Mutating a Minibinder Against Branched-Chain Amino Acid Aminotransferase

The binder covers a stretch of β-strands and adjoining loops on the branched-chain amino acid aminotransferase from Heyndrickxia, a surface that mixes acidic side chains with hydrophobic and aromatic ones.

Target sequence: MLGKNLKTYIENQKDTIIILCKQEIAYLERYKDFFKDAVREKEIVEKEGTARFADASIERCSKEADETLAVETAAFLNEPVIYLKKHRKEYVYIVSDWFGIIGVDGIALELDDVFGHYNCMLGLKVQKKYGPAIQTGLSELLEGDGKGEILFDGNEGIWDVNFPLNDVPGFREEMPLMEAFVKMYEVLFALQEKLEKMS

The starting design is a helical minibinder of 82 residues: SKVMTQEELREFYQDTIRLAQKAIELVEDEDIKARLKDAYERTKKAYEKNAGNLSQKIGREFYRELRKLYAEALYLRKREHR

Predicted starting complex, target first:
Amino acid sequence: MLGKNLKTYIENQKDTIIILCKQEIAYLERYKDFFKDAVREKEIVEKEGTARFADASIERCSKEADETLAVETAAFLNEPVIYLKKHRKEYVYIVSDWFGIIGVDGIALELDDVFGHYNCMLGLKVQKKYGPAIQTGLSELLEGDGKGEILFDGNEGIWDVNFPLNDVPGFREEMPLMEAFVKMYEVLFALQEKLEKMS
Amino acid sequence: SKVMTQEELREFYQDTIRLAQKAIELVEDEDIKARLKDAYERTKKAYEKNAGNLSQKIGREFYRELRKLYAEALYLRKREHR
């Protein structure tokens, strides 16, 4: 769950300076005793949510072949979300070390050819018993009639999660991809907080 | 949520039927394609049978069922290439 994941993330940092963002820092302050040993003799430096993607793996992928077309630098995240509408045969796949905190393997952002939404697609490492709580949590975090769709993969022991970026608060087609991924992470962090409170 | 008029519900059902047809065309997995065809036929039948008195709740349930089936097809595609 979120607390254990964040603790592991902090313990795996080799530097005595630990960069975290607002959400992780607020969580640490709320549960100080749990993190006491993990943060011992370390300095926490706060940075903006964009820091979570500074060293991310960014791939432009083909929908049809489901393969990598190009590996991109962080500069690609300056493109607007509407890039995907102008390049309908592509999707974007991102992996960040920060995703371990929220139990996510990677995030694909793909324009849906049928329903017209920008799909946030990811694997969520949460036990099968949390299915109803994931659905409820997404419904509370998303706007409109958005609930997302979830399916448990019994072979991998993870949830396949798909929710529309369109229903994330603050969505704009003109927003940079960087802003979109920052918002996706924040939704998933809040979801993890909700799941932990229910356990 | 917004209560839809009967005219708005007719458009919603027609759009749902059109989206189902598009999903059937694009999905390659034969099992999911068959389930999409079944949902499509049930949606069409409800639309035809209840003209003038369409249910908003039932219409939204058909739409969500189609979204779930299509999402499952997308996950199958991606899992096969991971």

The binder meets the target mainly through helix 3, with a smaller patch on helix 1. All structures here are computed, and every outcome comes from comparing predicted interfaces, with nothing measured. Each design adds a mutation to the current lead, the best sequence so far, and is judged against it.

1. R82L changes the binder's last residue, a loop arginine that forms a salt bridge with target D105. Should R82L be avoided? Result: Not necessarily; it is predicted to be neutral, and the starting design remains the current lead. L82 rests against target Y93, and binder Y63 gains a hydrogen bond to target H117, while binder A71, E72 and Y75 lose touch with target E149, L151 and V161, respectively. The gains and losses may cancel.

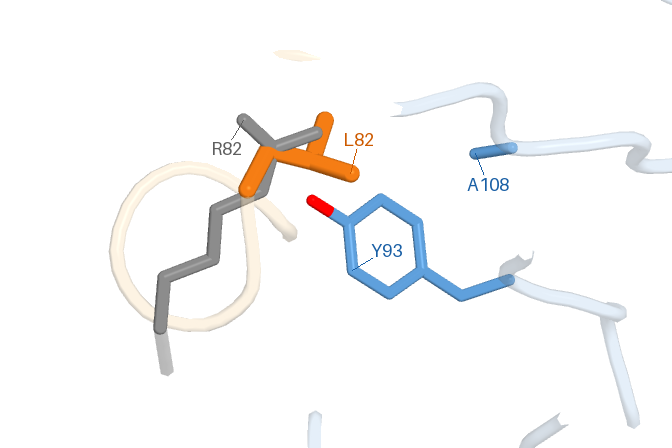
R82L near target Y93 and A108, with the old binder laid onto the new pose, the old side chain in gray, the new one in orange and target residues in blue. Dashes in these pictures mark polar contacts in a single prediction; only those that persist from model to model count as bonds in the text.

2. Y70I replaces a helix 3 tyrosine that lies against target D112, V114 and F115. Does this mutation tend to improve or spoil binding? Result: It spoils predicted binding badly and is dropped. The variant cannot be placed reliably on the target, so its contacts are unknown. A shorter, β-branched side chain probably cannot cover this site as a broad aromatic ring does.

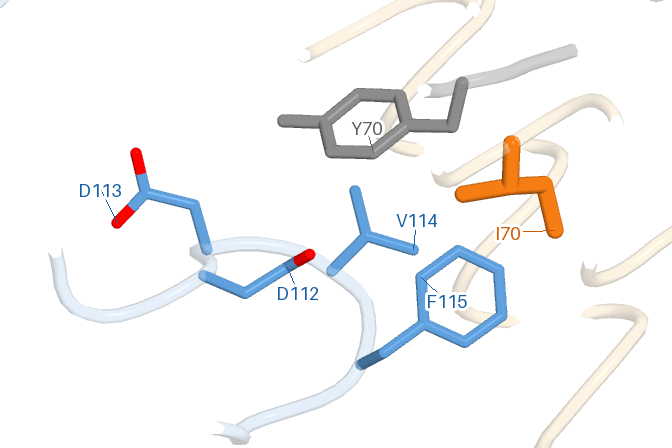
Y70I, laid onto the earlier design's pose, beside target D112, D113, V114 and F115.

3. R77V removes a helix 3 arginine that pairs with target E110. Is the variant a weaker or stronger partner for the target? Result: Weaker, the prediction suggests, and it is not kept. No dependable binding geometry emerges. Valine cannot form a salt bridge, so the missing positive charge is a plausible cause.

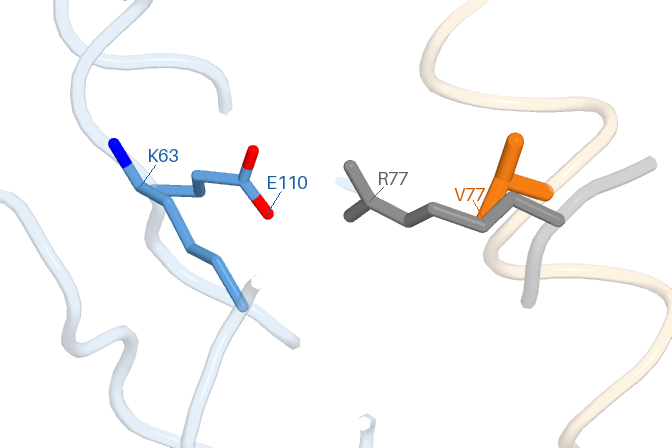
R77V with target K63 and E110.

4. R79H alters a helix 3 arginine that leans on target D153 and forms salt bridges with both D153 and D160. In which direction does affinity move? Result: Predicted affinity stays about where it is, and the current lead keeps R79. H79 only grazes target D153. The contacts do not explain why losing the salt bridges costs so little in this design.

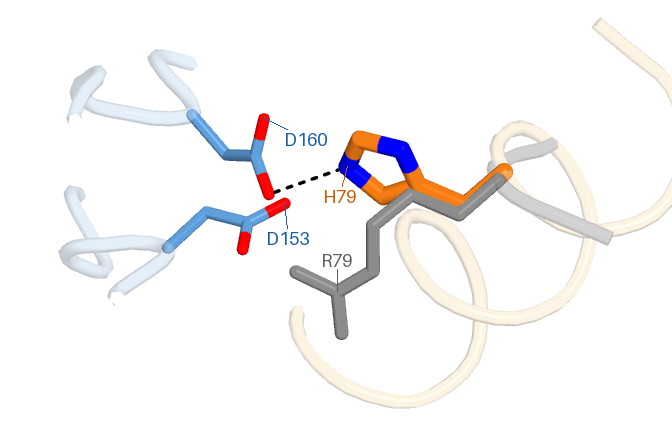
R79H with target D153 and D160.

5. K78L replaces a helix 3 lysine that forms a salt bridge with target E110 and touches target M121. How does it alter the way the binder recognises the target? Result: Predicted recognition improves greatly, and this design becomes the current lead. L78 settles against target Y91 and A108, and binder R77 gains contact with target K63. These largely hydrophobic surroundings probably suit leucine better than a charged amine, especially as R77 still provides a partner for target E110.

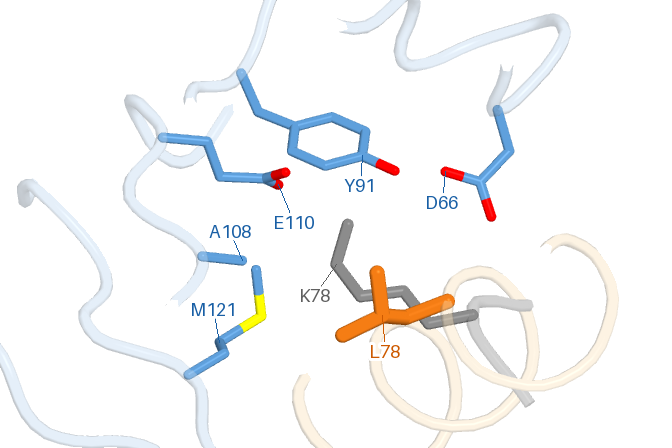
K78L among target Y91, A108, E110 and M121.

6. R60N changes an arginine earlier in helix 3 that forms a salt bridge with target D145. Is R60N a mutation to avoid? Result: Not necessarily; modelled binding is about the same, and the current lead is unchanged. N60 makes no lasting contact with the target. The original ion pair may add little, as is common where water competes for charges at the edge of an interface.

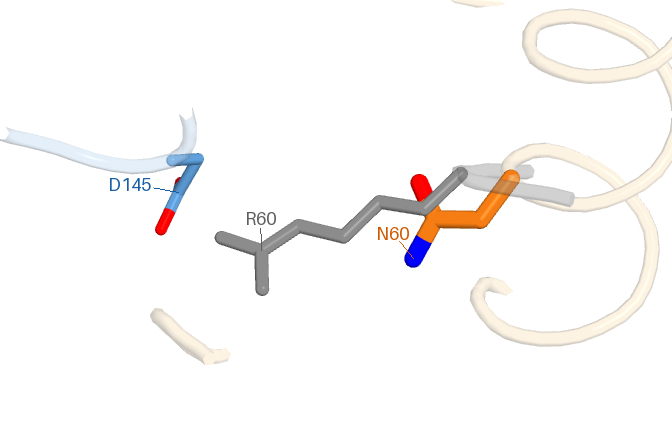
R60N with target D145.

7. A71R puts a long, charged side chain in place of a helix 3 alanine that sits against target E149. Is it likely to improve binding or spoil it? Result: It is predicted to spoil it, so A71 stays. R71 touches target E149 and N162 without forming a salt bridge. Binder Y75 gains a hydrogen bond to the backbone of target G123 but loses its packing against target V161 and N162, which suggests that the arginine crowds this neighbour one helical turn away.

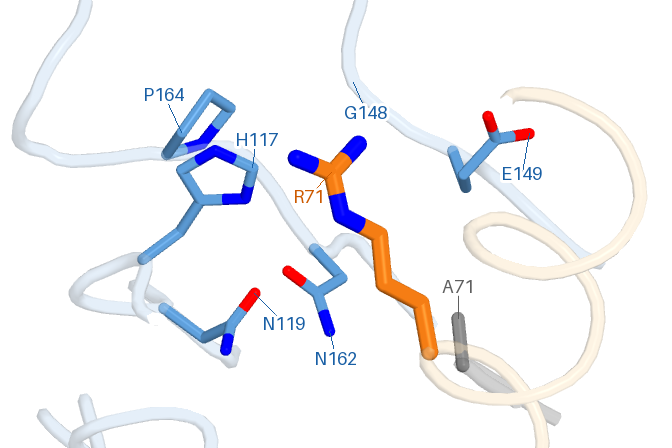
A71R among target H117, N119, E149 and N162.

8. R77W replaces the helix 3 arginine that now lies along target K63 while pairing with target E110. Does it make the binder a weaker or stronger partner? Result: Far weaker, according to the prediction, and the mutation is discarded. The modelled complex is too uncertain to assign contacts. Tryptophan's large surface apparently cannot stand in for a flexible, positively charged side chain.

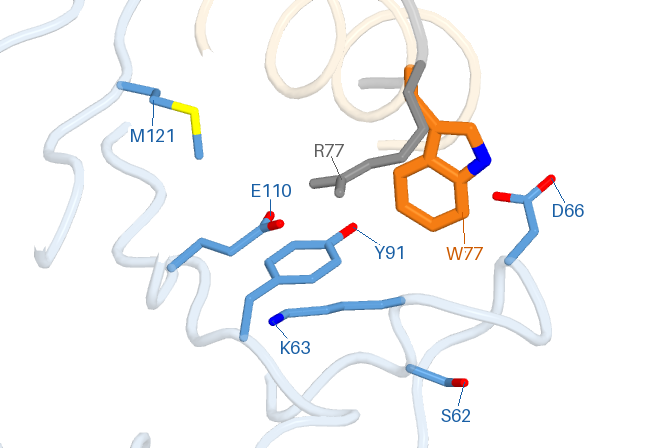
R77W among target K63, D66, Y91 and E110.

9. Y70L exchanges the helix 3 tyrosine covering target D112, V114 and F115 for leucine. Which way does affinity move? Result: Predicted affinity moves sharply downward, and Y70 is retained. As with isoleucine, the binder finds no trustworthy placement. Leucine suits a helix well, so the shared problem is more likely the loss of tyrosine's ring, reach or hydroxyl than β-branching.

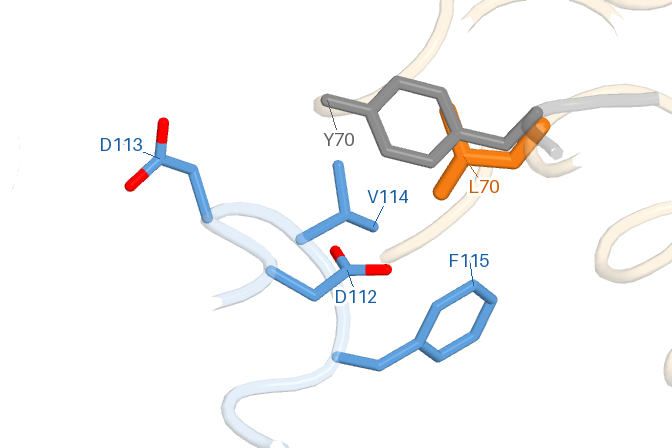
Y70L beside target D112, D113, V114 and F115.

10. H81K changes a histidine at the end of helix 3 that touches target D66. How does it affect recognition of the target? Result: Computed recognition is essentially unchanged, and the current lead keeps H81. K81 forms a salt bridge with target E59, hydrogen-bonds to target T68 and rests on target Y93. Binder L78 also reaches target M121, and binder R82 pairs with target D160. The added contacts bring no clear benefit, perhaps because ordering flexible, charged side chains and stripping their water has a cost.

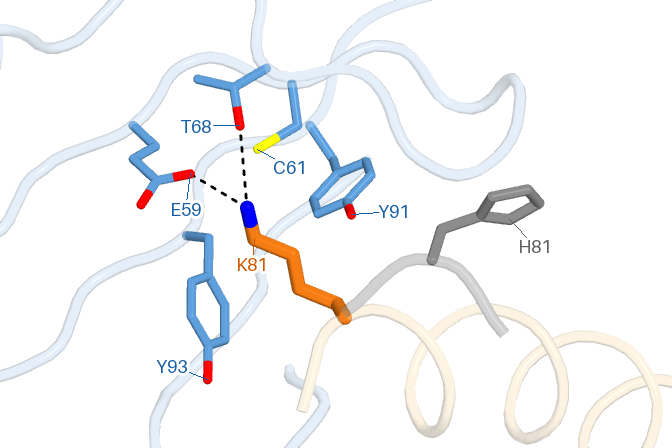
H81K near target E59, T68, Y91 and Y93, with the old binder laid onto the new pose.

11. R79G removes the helix 3 side chain that forms salt bridges with target D153 and D160. Should R79G be avoided? Result: Yes, predicted binding drops steeply, and R79 stays. G79 has no stable hold on the target, and the binder shifts, with its Y70 leaving target D112 and its H81 leaving target D66. Glycine's tendency to loosen a helix may compound the loss of the salt bridges, a loss that histidine tolerates in the starting design.

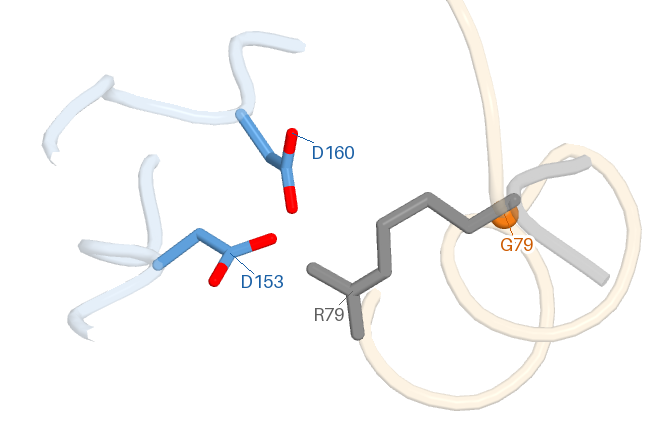
R79G with target D153 and D160.

12. R79Y substitutes an aromatic ring for that same arginine, the partner of target D153 and D160. Does this tend to help or harm binding? Result: It is expected to harm it severely and is not carried forward. Y79 touches and hydrogen-bonds to target D160, and binder K68 gains a salt bridge with target E149. A neutral ring may be a poor match for these aspartates. Charge alone does not account for the neutral R79H outcome, however; histidine's smaller size or the absence of K78L in that design may matter.

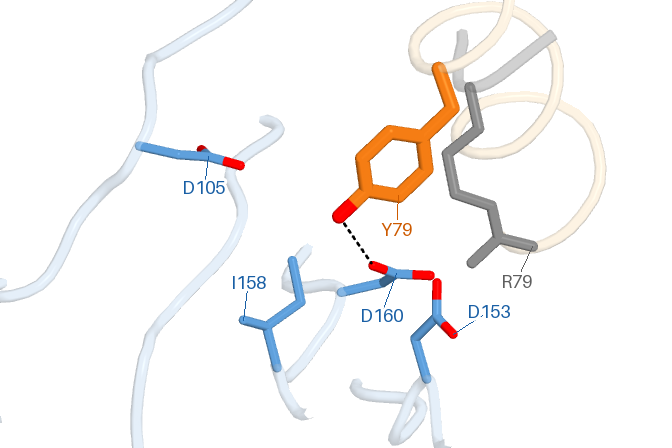
R79Y among target D105, D153, I158 and D160.

13. L19F enlarges a helix 1 leucine that nestles against target V114 and F115. Is the L19F variant a weaker or stronger partner? Result: Weaker, it appears from the modelling, so L19 remains. F19 touches the same residues, and binder R67 gains a salt bridge with target E149, but binder L66, A71 and Y75 lose their packing against target F115, E149 and N162, respectively. The larger ring may disturb the seating of helix 3.

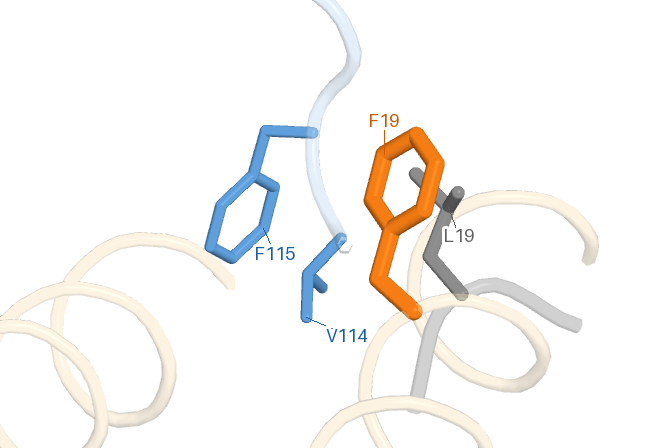
L19F with target V114 and F115.

14. R77Q puts a neutral polar side chain in place of the helix 3 arginine that contacts target K63 and E110. Where does affinity go? Result: Far downward in the prediction, and the mutation is left behind. Q77 hydrogen-bonds to the backbone of target K63, but the E110 salt bridge is gone. Binder R67 and K68 pick up contacts with target H117 and E149, while binder A71 and E72 part from target E149 and L151. Hydrogen bonding seems unable to replace the charge pair.

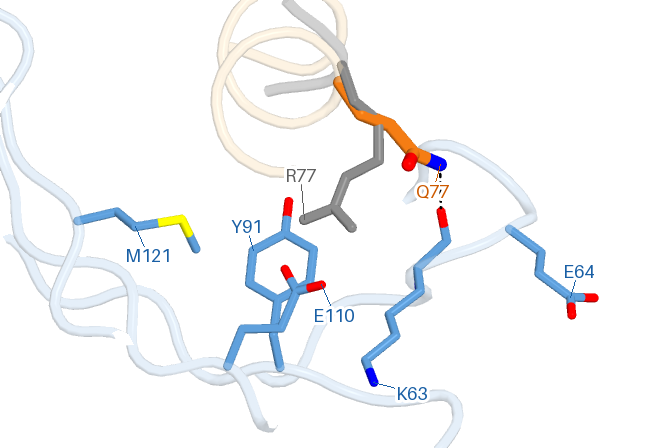
R77Q among target K63, E64, Y91 and E110.

15. Y75F takes the hydroxyl off a helix 3 tyrosine that lies across target L151, D160, V161 and N162 and hydrogen-bonds to the target backbone at E149, D160 and N162. How does recognition change? Result: Modelled recognition improves greatly, making K78L/Y75F the current lead. F75 gives up the hydrogen bonds but keeps the packing and extends it to target E149 and I150. Binder R67 pairs with target E149 and binder R77 reaches target D66, while binder L78 and H81 leave target Y91 and D66. Binder R64 also no longer sits near the like charge of target K147. The plain ring probably fits the strands more closely, with no hydroxyl to bury.

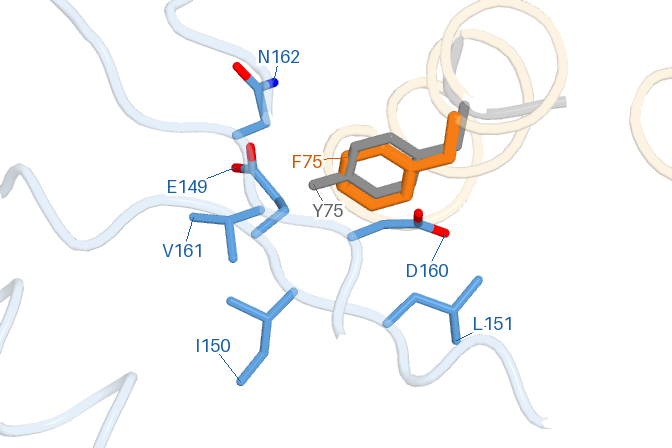
Y75F among target E149, I150, L151, D160, V161 and N162.

16. H81K is now made in the new lead, where the helix 3 histidine hydrogen-bonds to target Y91 and rests against both Y91 and Y93. Should it be avoided here? Result: Not necessarily; its predicted effect is again neutral, and H81 stays. K81 once more engages target E59, T68 and Y93. The two side chains seem to offer different contacts of similar worth.

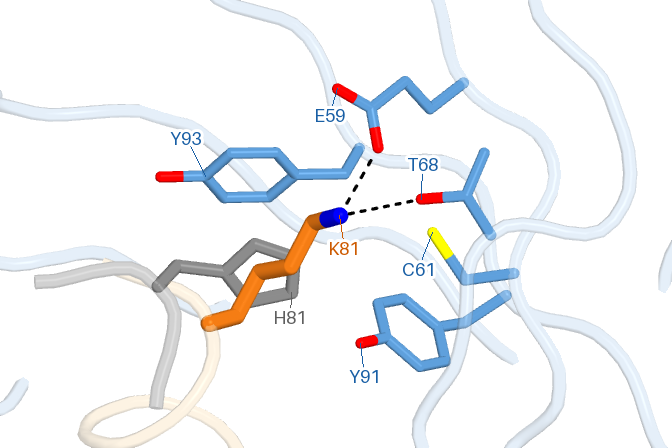
H81K near target E59, T68, Y91 and Y93.

17. Q14E adds a negative charge in helix 1, at a glutamine with no persistent target contact. Does it tend to improve or spoil binding? Result: It seems to do neither in the prediction, and it is not adopted. E14 also stays clear of the target, which probably explains the outcome. Binder R77 loses its contact with target D66 at no evident cost.

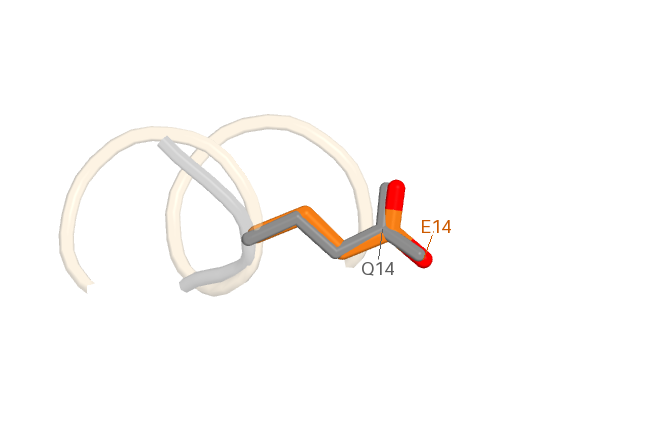
Q14E, with no target residue close enough to be drawn.

18. R77Y replaces the helix 3 arginine that now touches target K63, D66 and Y91 and forms a salt bridge with target E110. Is this variant a weaker or stronger partner? Result: Much weaker, as modelled, and the current lead stands. Y77 keeps only the contact with target D66, and binder R67 loses its pairing with target E149. Like valine, tryptophan and glutamine, tyrosine offers target E110 no positive charge, which is the likeliest common cause.

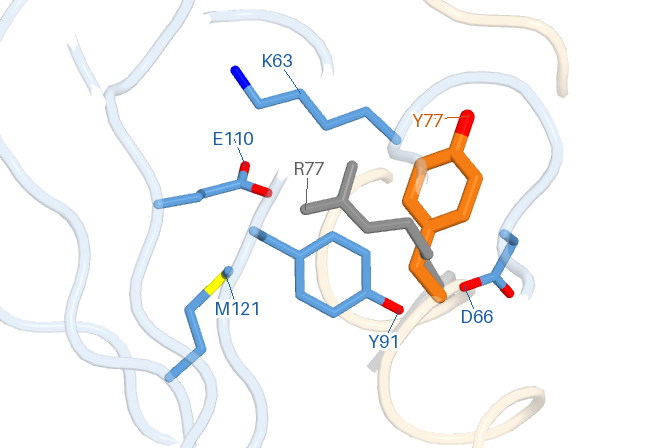
R77Y among target K63, D66, Y91 and E110.

The best design overall is K78L/Y75F, which has a confidently modelled interface and is predicted to bind far better than the starting design: SKVMTQEELREFYQDTIRLAQKAIELVEDEDIKARLKDAYERTKKAYEKNAGNLSQKIGREFYRELRKLYAEALFLRLREHR

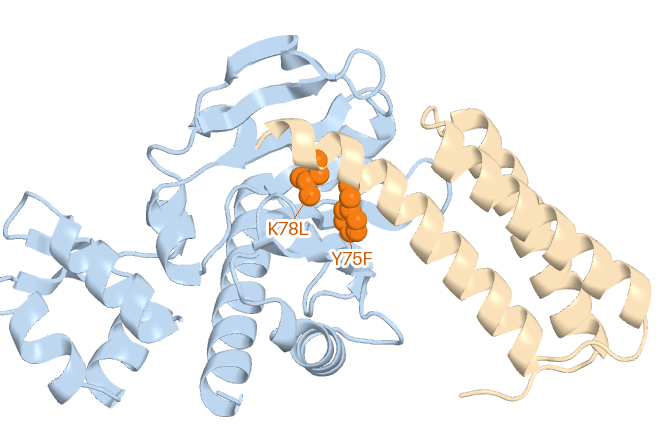
The whole final complex, with the target in pale blue, the binder in pale orange and the side chains changed by K78L/Y75F as orange spheres.

For this target, the predictions favor hydrophobic side chains where helix 3 crosses the strands. Binder position 75 does better with phenylalanine than tyrosine against target E149 to L151 and D160 to N162, and position 78 does better with leucine than lysine, ending up against target M121 and L122. Around target V114 and F115, they favor keeping binder Y70 and L19, and a small alanine is preferred to arginine at binder position 71.

Beside these contacts, the predictions favor arginines facing the target's acids: binder R77 with target E110 and, at least once L78 is present, binder R79 with target D153 and D160. Binder positions 14, 60, 81 and 82 tolerate the mutations tried but gain nothing from them. The binder changes to avoid are isoleucine or leucine at 70, uncharged residues at 77, glycine or tyrosine at 79, and the added bulk of phenylalanine at 19 or arginine at 71.